# Antibody Fv variants against a Bacillus YdbC family protein

The target is a YdbC family protein from Bacillus, and the binder is an antibody Fv. Every structure and effect described here comes from a computational prediction, not a measurement.

Target sequence: MEKTNAETVPFAEGNVLKLIRCKSAEQKLQAFSEAQAKWAPLQNVSGFIRQWGGWMETEDGPEAVVLALWKSKHDYLNFMAEHHDEIYERTHQKGTFESINITLFEDPAEISETLQNNTPAPVPEWTVMGSGRLRDPHSLS

Starting design: VH: EVQLVQSGAEVKKPGSSVKVSCKASGYKFTFSFMHWVRQAPGQGLEWIGEIVAHDGETKYNQKFKDRATLTVDKSTSTAYMELSSLRSEDTAVYYCARGGERLIPRALDVWGQGTLVTVSS VL: DIQMTQSPSSVSASVGDRVTITCKASQSISSNLAWYQQKPGKSPKLLIYKTSDLQSGVPSRFSDSGSGTDFTLTISSLQPEDFATYFCQQARSLPLTFGGGTKVEIK

Structure prediction before any mutation:
Amino acid sequence: MEKTNAETVPFAEGNVLKLIRCKSAEQKLQAFSEAQAKWAPLQNVSGFIRQWGGWMETEDGPEAVVLALWKSKHDYLNFMAEHHDEIYERTHQKGTFESINITLFEDPAEISETLQNNTPAPVPEWTVMGSGRLRDPHSLS
Amino acid sequence: EVQLVQSGAEVKKPGSSVKVSCKASGYKFTFSFMHWVRQAPGQGLEWIGEIVAHDGETKYNQKFKDRATLTVDKSTSTAYMELSSLRSEDTAVYYCARGGERLIPRALDVWGQGTLVTVSS
Amino acid sequence: DIQMTQSPSSVSASVGDRVTITCKASQSISSNLAWYQQKPGKSPKLLIYKTSDLQSGVPSRFSDSGSGTDFTLTISSLQPEDFATYFCQQARSLPLTFGGGTKVEIK
Repeated sequence: MEKTNAETVPFAEGNVLKLIRCKSAEQKLQAFSEAQAKWAPLQNVSGFIRQWGGWMETEDGPEAVVLALWKSKHDYLNFMAEHHDEIYERTHQKGTFESINITLFEDPAEISETLQNNTPAPVPEWTVMGSGRLRDPHSLS
Repeated sequence: EVQLVQSGAEVKKPGSSVKVSCKASGYKFTFSFMHWVRQAPGQGLEWIGEIVAHDGETKYNQKFKDRATLTVDKSTSTAYMELSSLRSEDTAVYYCARGGERLIPRALDVWGQGTLVTVSS
Repeated sequence: DIQMTQSPSSVSASVGDRVTITCKASQSISSNLAWYQQKPGKSPKLLIYKTSDLQSGVPSRFSDSGSGTDFTLTISSLQPEDFATYFCQQARSLPLTFGGGTKVEIK
């Protein structure tokens, strides 16, 4: 499967990947998907690069996989401290999943491996693009 | 297996300072906030401040702003709280507590064992 | 600062009783409330936070309810190990603030 989204760029030291995996009861899958599509306010958060995801089939049924890239750990932690709860409340996502697993990665090799190993069937409405960049072209000179 | 282990009890004179350490293990220290909370004997809990483990940025309860200093040493995964100009009213158990790793950065999901600081003449 | 008012300050109860503890915030904290248990000589232990079950190893007899300003912790059938002091804490804004505590004692 080829990536049809934004241009792939190398990851730099300092970038952070957040991997979110959620299981929802079958009758709540649509509600989860609708709530996950309401993260647009994230686009204005400093240091936010991109969030996307979709469904991945497992032995226990479909699992939601959401991936989020941040320019730096500082930007991610500030988002969690200052913005996350307000945005989350507005999505009405509470109650649409039975379990949640969150893993954070900061090593560029682990980020690349994690992205390679987590290729969900995309739900385009879950995609949010920010203004942050994975790499400054001038820093590679 | 996440642990926060604090330095031992201290007895101090009024006007002096105390520095309490909090060593973290079992998790990615720099992905979290470290909070400091105190509890005077027979009293409730009082928040002193928080520090971002990654970059050392701090926010303080205004009550303590002029006397409390929070720092971290990332190389040893250790947080510190220093309280200066001690008074008898500062006698309390001081706790470090973790926040910030999961969905709720200001719910304190792991606590240190506490450090009793006694301020007496 | 958001003031947290907790009641009752103490409760005398027997094993098997249903115990209800309330916590009121001076302004809306949405659902950003945590509950802690503290046994004598020990540090507080997080029991419940509203947006997820962060309470690994916490028995199902503990539950909470509420949003906005009025919140309740319920112990459905009190056990000997539940005799402790319970605190609420708002996580909505800094400074973080705690309720005054509720001591649950043997009747």

Binder residues are marked HC (heavy chain) or LC (light chain). Numbering runs sequentially along each chain and follows no antibody scheme.

The starting design sits on a largely helical face of the target. In CDR-H1, HC F31 rests against target V16, K73, L104 and E106, while HC T30 hydrogen bonds to target K73 and HC K28 to the backbone of target L104. CDR-H2 covers target K73, H74 and L77. CDR-H3 reaches target M80, A81 and I102, and HC K59 and HC R106 form salt bridges with target E82. The light chain adds hydrogen bonds to target E89 and K94.

Each variant is compared with the reference, the best design so far.

## 1. HC H54->D

With HC H54->D, binding is expected to increase relative to the starting design. The CDR-H2 histidine lies against target K73 and H74. Aspartate gives up the H74 contact but stays against K73 and forms a salt bridge with it. Pairing a carboxylate with this lysine probably explains the gain, and the variant becomes the reference.

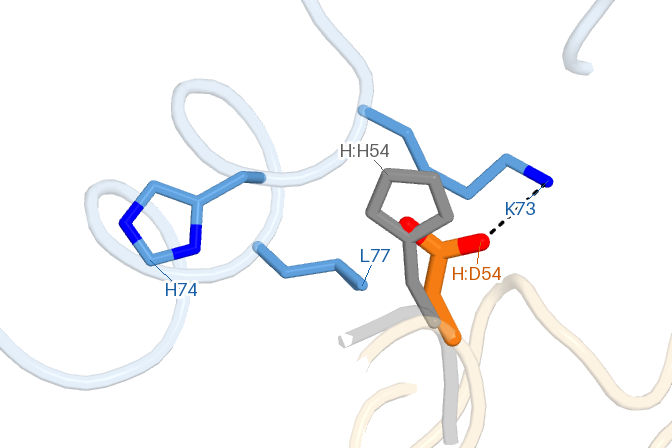
HC H54->D beside target K73, H74 and L77, with the old side chain gray, the new one orange and target residues blue. The close-ups each come from a single predicted structure, whose polar contacts are dashed; the text goes by what most predictions agree on, which may be fewer bonds.

## 2. LC T51->L

The binder bearing LC T51->L is predicted to hold the target far better than the reference. Threonine at this CDR-L2 position only grazes target Y88 and K94. Leucine settles against target D85 and E89, and LC S31 gains a hydrogen bond to target E89. The longer nonpolar side chain seems to fill space along the helix and seat the light chain more closely. The substitution is carried forward.

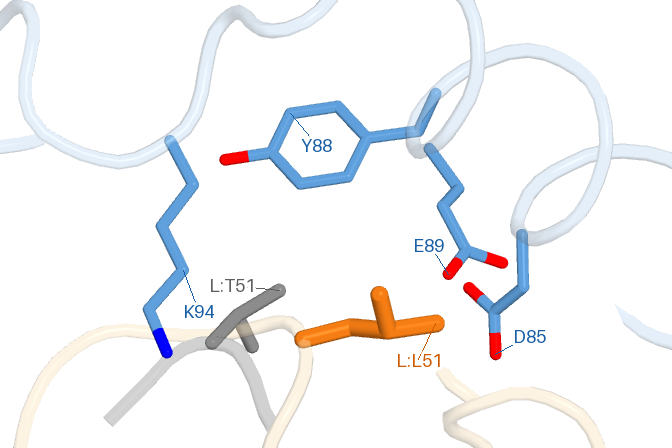
LC T51->L with target D85, Y88, E89 and K94.

## 3. HC D54->H

Assessed for target binding, the HC D54->H variant is computed to bind less strongly than the reference. The restored histidine still touches target K73, but the salt bridge is gone. This suggests that the charge pair remains useful with LC L51 in place, and HC D54 stays.

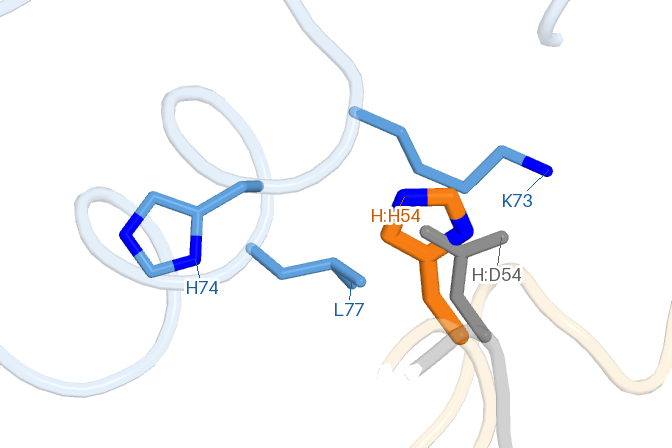
HC D54->H with target K73, H74 and L77.

## 4. HC T30->Y

Per the model, HC T30->Y probably lowers affinity sharply. Threonine in CDR-H1 both touches target K73 and hydrogen bonds to it. Tyrosine keeps the contact but loses the bond, plausibly because its ring carries the hydroxyl too far out. An added contact between HC R106 and target A81 does not compensate, and the reference stands.

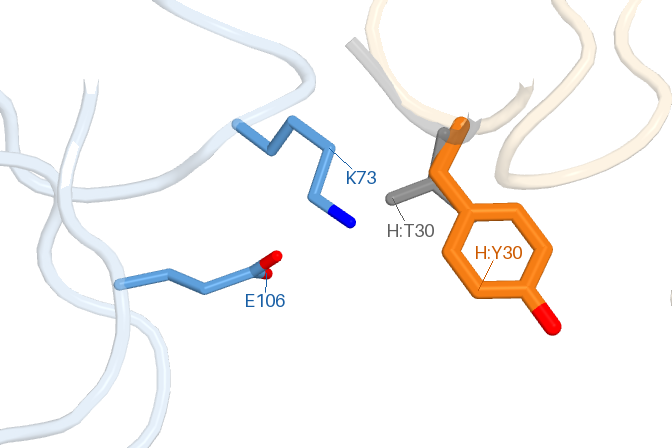
HC T30->Y with target K73 and E106.

## 5. LC D53->F

With LC D53->F, binding is expected to stay about level with the reference. The CDR-L2 aspartate touches only target F97, whereas phenylalanine meets target H84, Y88, F97, I100 and I102. LC L54 also reaches target F97 and S99, while HC T30 stops packing against target K73. The contacts do not explain why this broader footprint brings no gain. LC D53 is retained.

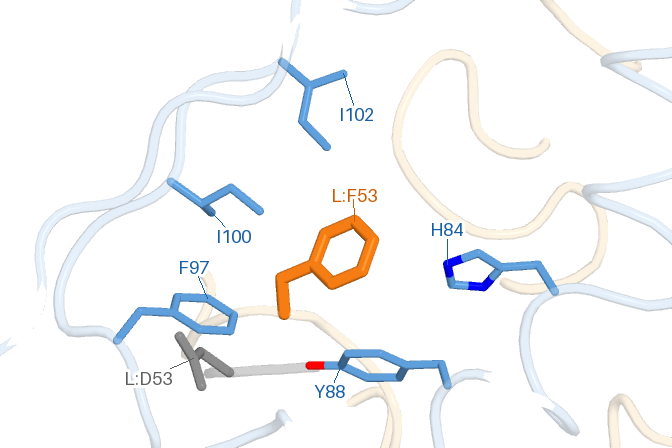
LC D53->F with target H84, Y88, F97, I100 and I102, the old binder overlaid on the new pose.

## 6. LC Y49->R

The binder bearing LC Y49->R is predicted to hold the target less well than the reference. This framework tyrosine leans on target D85 and hydrogen bonds to it. Arginine makes no lasting target contact, although HC L103 gains a backbone hydrogen bond to target H84. An opposite charge near target D85 is apparently no replacement for a well-placed ring and hydroxyl. The tyrosine stays.

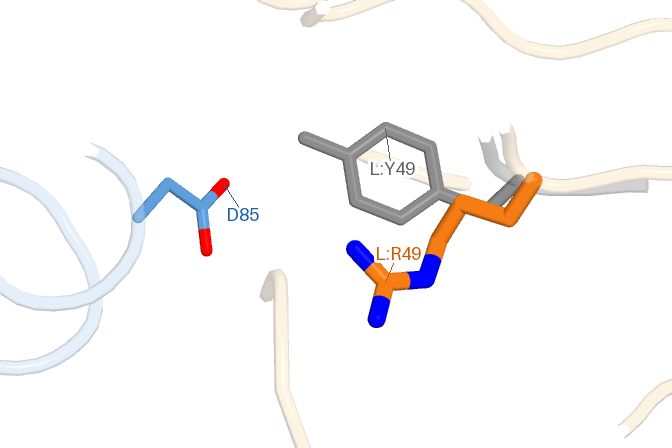
LC Y49->R with target D85.

## 7. LC S52->N

When binding is assessed for LC S52->N, the variant is computed to bind about as strongly as the reference. Both side chains merely brush target K94, so this CDR-L2 position appears peripheral. Serine is kept.

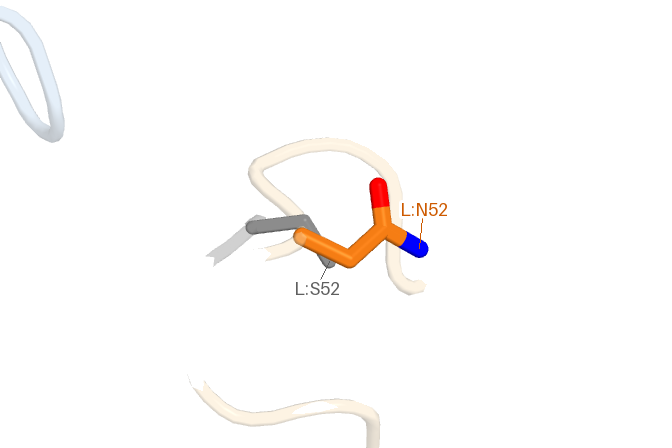
LC S52->N, with no target residue near enough to be drawn.

## 8. LC L51->S

According to the model, LC L51->S probably causes a large drop in affinity. Leucine's contacts with target D85 and E89 disappear, and serine only skims target K94. HC R102 picks up target I102, without offsetting the loss. Serine and threonine both fare far worse than leucine here, which suggests that small polar side chains cannot fill the space against the helix. Leucine remains.

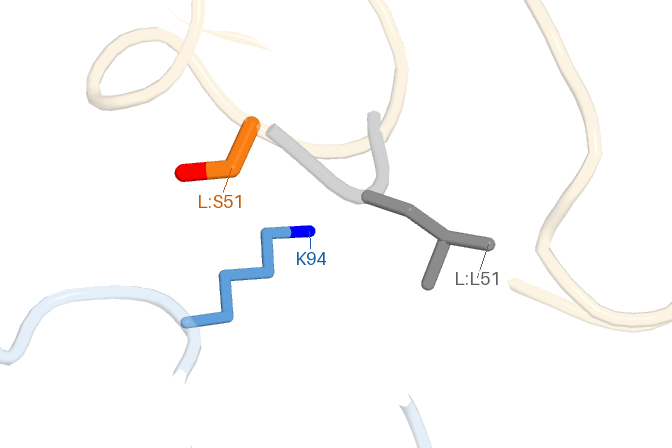
LC L51->S with target K94, the old binder overlaid on the new pose.

## 9. HC F31->M

With HC F31->M, binding is expected to fall far below that of the reference. Methionine preserves this CDR-H1 position's contacts with target K73, L104 and E106, but trades target V16 for Y76. A flexible chain probably fills this site between helix and strands less well than a flat, rigid ring. The substitution is dropped.

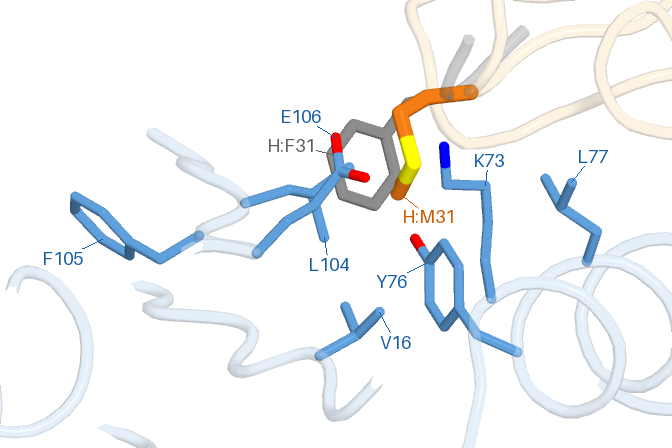
HC F31->M among target V16, K73, Y76, L104 and E106.

## 10. HC F31->V

The binder bearing HC F31->V is predicted to hold the target far less well than the reference. The model cannot place this variant reliably, so its contacts are unknown. Valine is presumably too short to span target V16, K73, L104 and E106 as phenylalanine does. Together with methionine, it suggests that hydrophobicity alone is insufficient, and HC F31 stays.

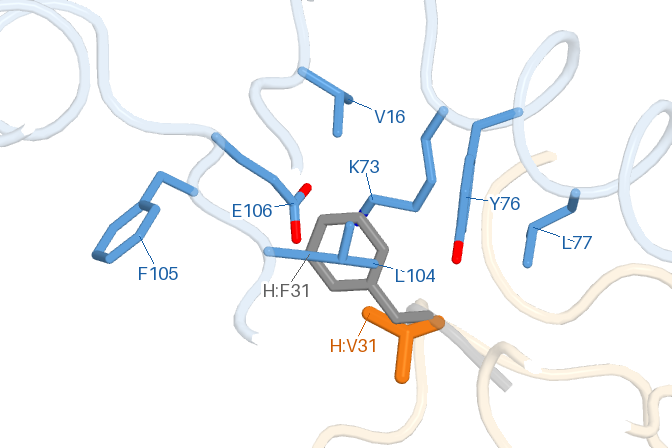
HC F31->V with target V16, K73, L104 and E106.

## 11. HC D54->Y

Assessed for target binding, the HC D54->Y variant is computed to bind much less strongly than the reference. Tyrosine touches target K73 but cannot replace aspartate's salt bridge. HC T30 also loses its packing against that lysine, while HC R102 gains target I102. Lost charge and added bulk may both contribute. The reference is unchanged.

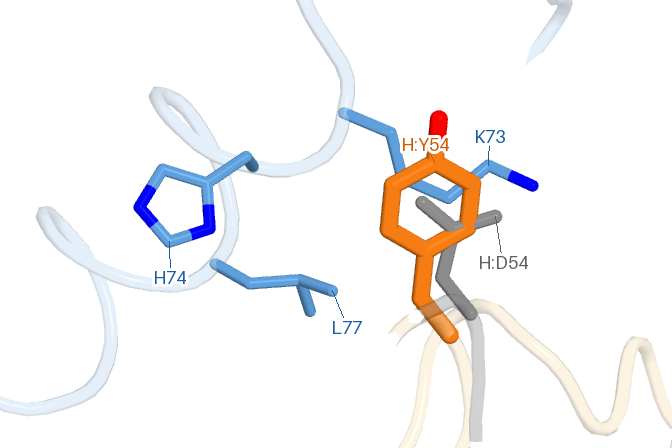
HC D54->Y with target K73, H74 and L77.

## 12. LC D53->N

Per the model, LC D53->N probably lowers affinity by a wide margin. Aspartate rests on target F97, but asparagine finds no stable partner. Target D85 also loses its hydrogen bonds from LC N32 and LC Y49 and its contact with LC L51. Meanwhile, HC D55 and HC E57 gain packing against target H74, and HC R106 against target A81.

Charge removal alone is an unlikely cause, since neutral phenylalanine is tolerated here. The loosening around target D85 may matter more, though the contacts do not show why it happens. Aspartate is kept.

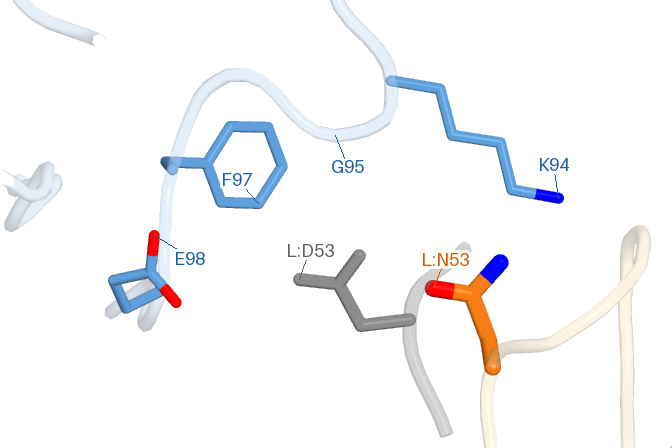
LC D53->N with target K94, G95, F97 and E98.

## 13. HC D54->E

With HC D54->E, binding is expected to decrease relative to the reference. Both acids lie against target K73 and form a salt bridge with it, so the contacts leave the difference unexplained. Glutamate's extra methylene may worsen the geometry or make the side chain costlier to hold still. HC D54 remains.

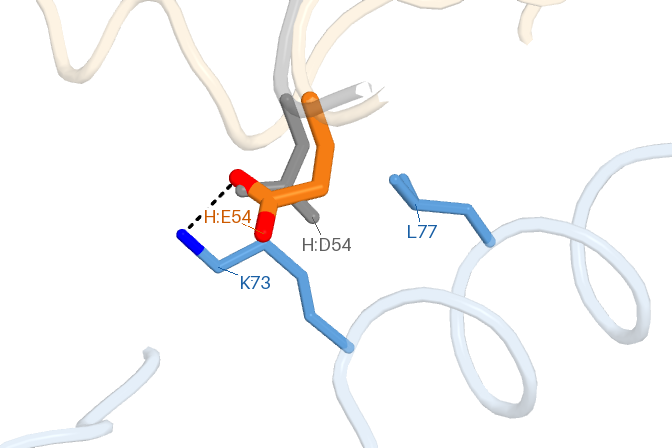
HC D54->E with target K73 and L77.

## 14. HC I104->S

The binder bearing HC I104->S is predicted to hold the target better than the reference. Isoleucine in CDR-H3 presses against target D85, whereas serine makes a backbone hydrogen bond to it. HC R102 gains contact with target I102, and HC L103 with target Y88. In exchange, LC N32 loses its bond to target D85, and HC T30 its packing against target K73. The smaller residue may let the loop settle more favorably beside the carboxylate. This variant becomes the reference.

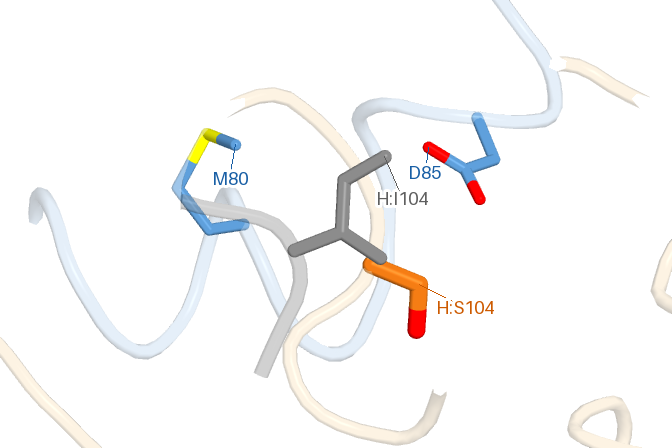
HC I104->S with target M80 and D85.

## The final design

The best design of the series carries HC H54->D, LC T51->L and HC I104->S. Its predicted binding is far better than that of the start, and its interface is modelled with confidence.

Final design: VH: EVQLVQSGAEVKKPGSSVKVSCKASGYKFTFSFMHWVRQAPGQGLEWIGEIVADDGETKYNQKFKDRATLTVDKSTSTAYMELSSLRSEDTAVYYCARGGERLSPRALDVWGQGTLVTVSS VL: DIQMTQSPSSVSASVGDRVTITCKASQSISSNLAWYQQKPGKSPKLLIYKLSDLQSGVPSRFSDSGSGTDFTLTISSLQPEDFATYFCQQARSLPLTFGGGTKVEIK

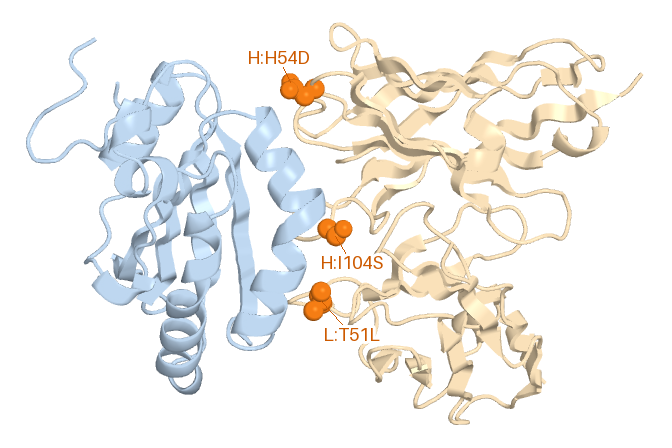
The whole final complex, with the target pale blue, the binder pale orange and side chains that differ from the start as orange spheres.

## What this target wants from a binder

Around target K73, the predictions favor a short acid at HC 54, a small hydrogen-bonding threonine at HC 30, and a phenylalanine ring at HC 31 that also reaches the target's strands. Around target D85 and E89, they favor leucine's nonpolar bulk at LC 51, tyrosine's ring and hydroxyl at LC 49, and a small serine over isoleucine at HC 104. LC 52 accepts serine or asparagine, and LC 53 accepts aspartate or phenylalanine.

The predictions disfavor rings at HC 30 and HC 54, methionine or valine at HC 31, small polar residues at LC 51, and arginine at LC 49. Even conservative changes, such as glutamate at HC 54 or asparagine at LC 53, are expected to weaken binding, so a side chain's fit appears to matter along with its chemical class.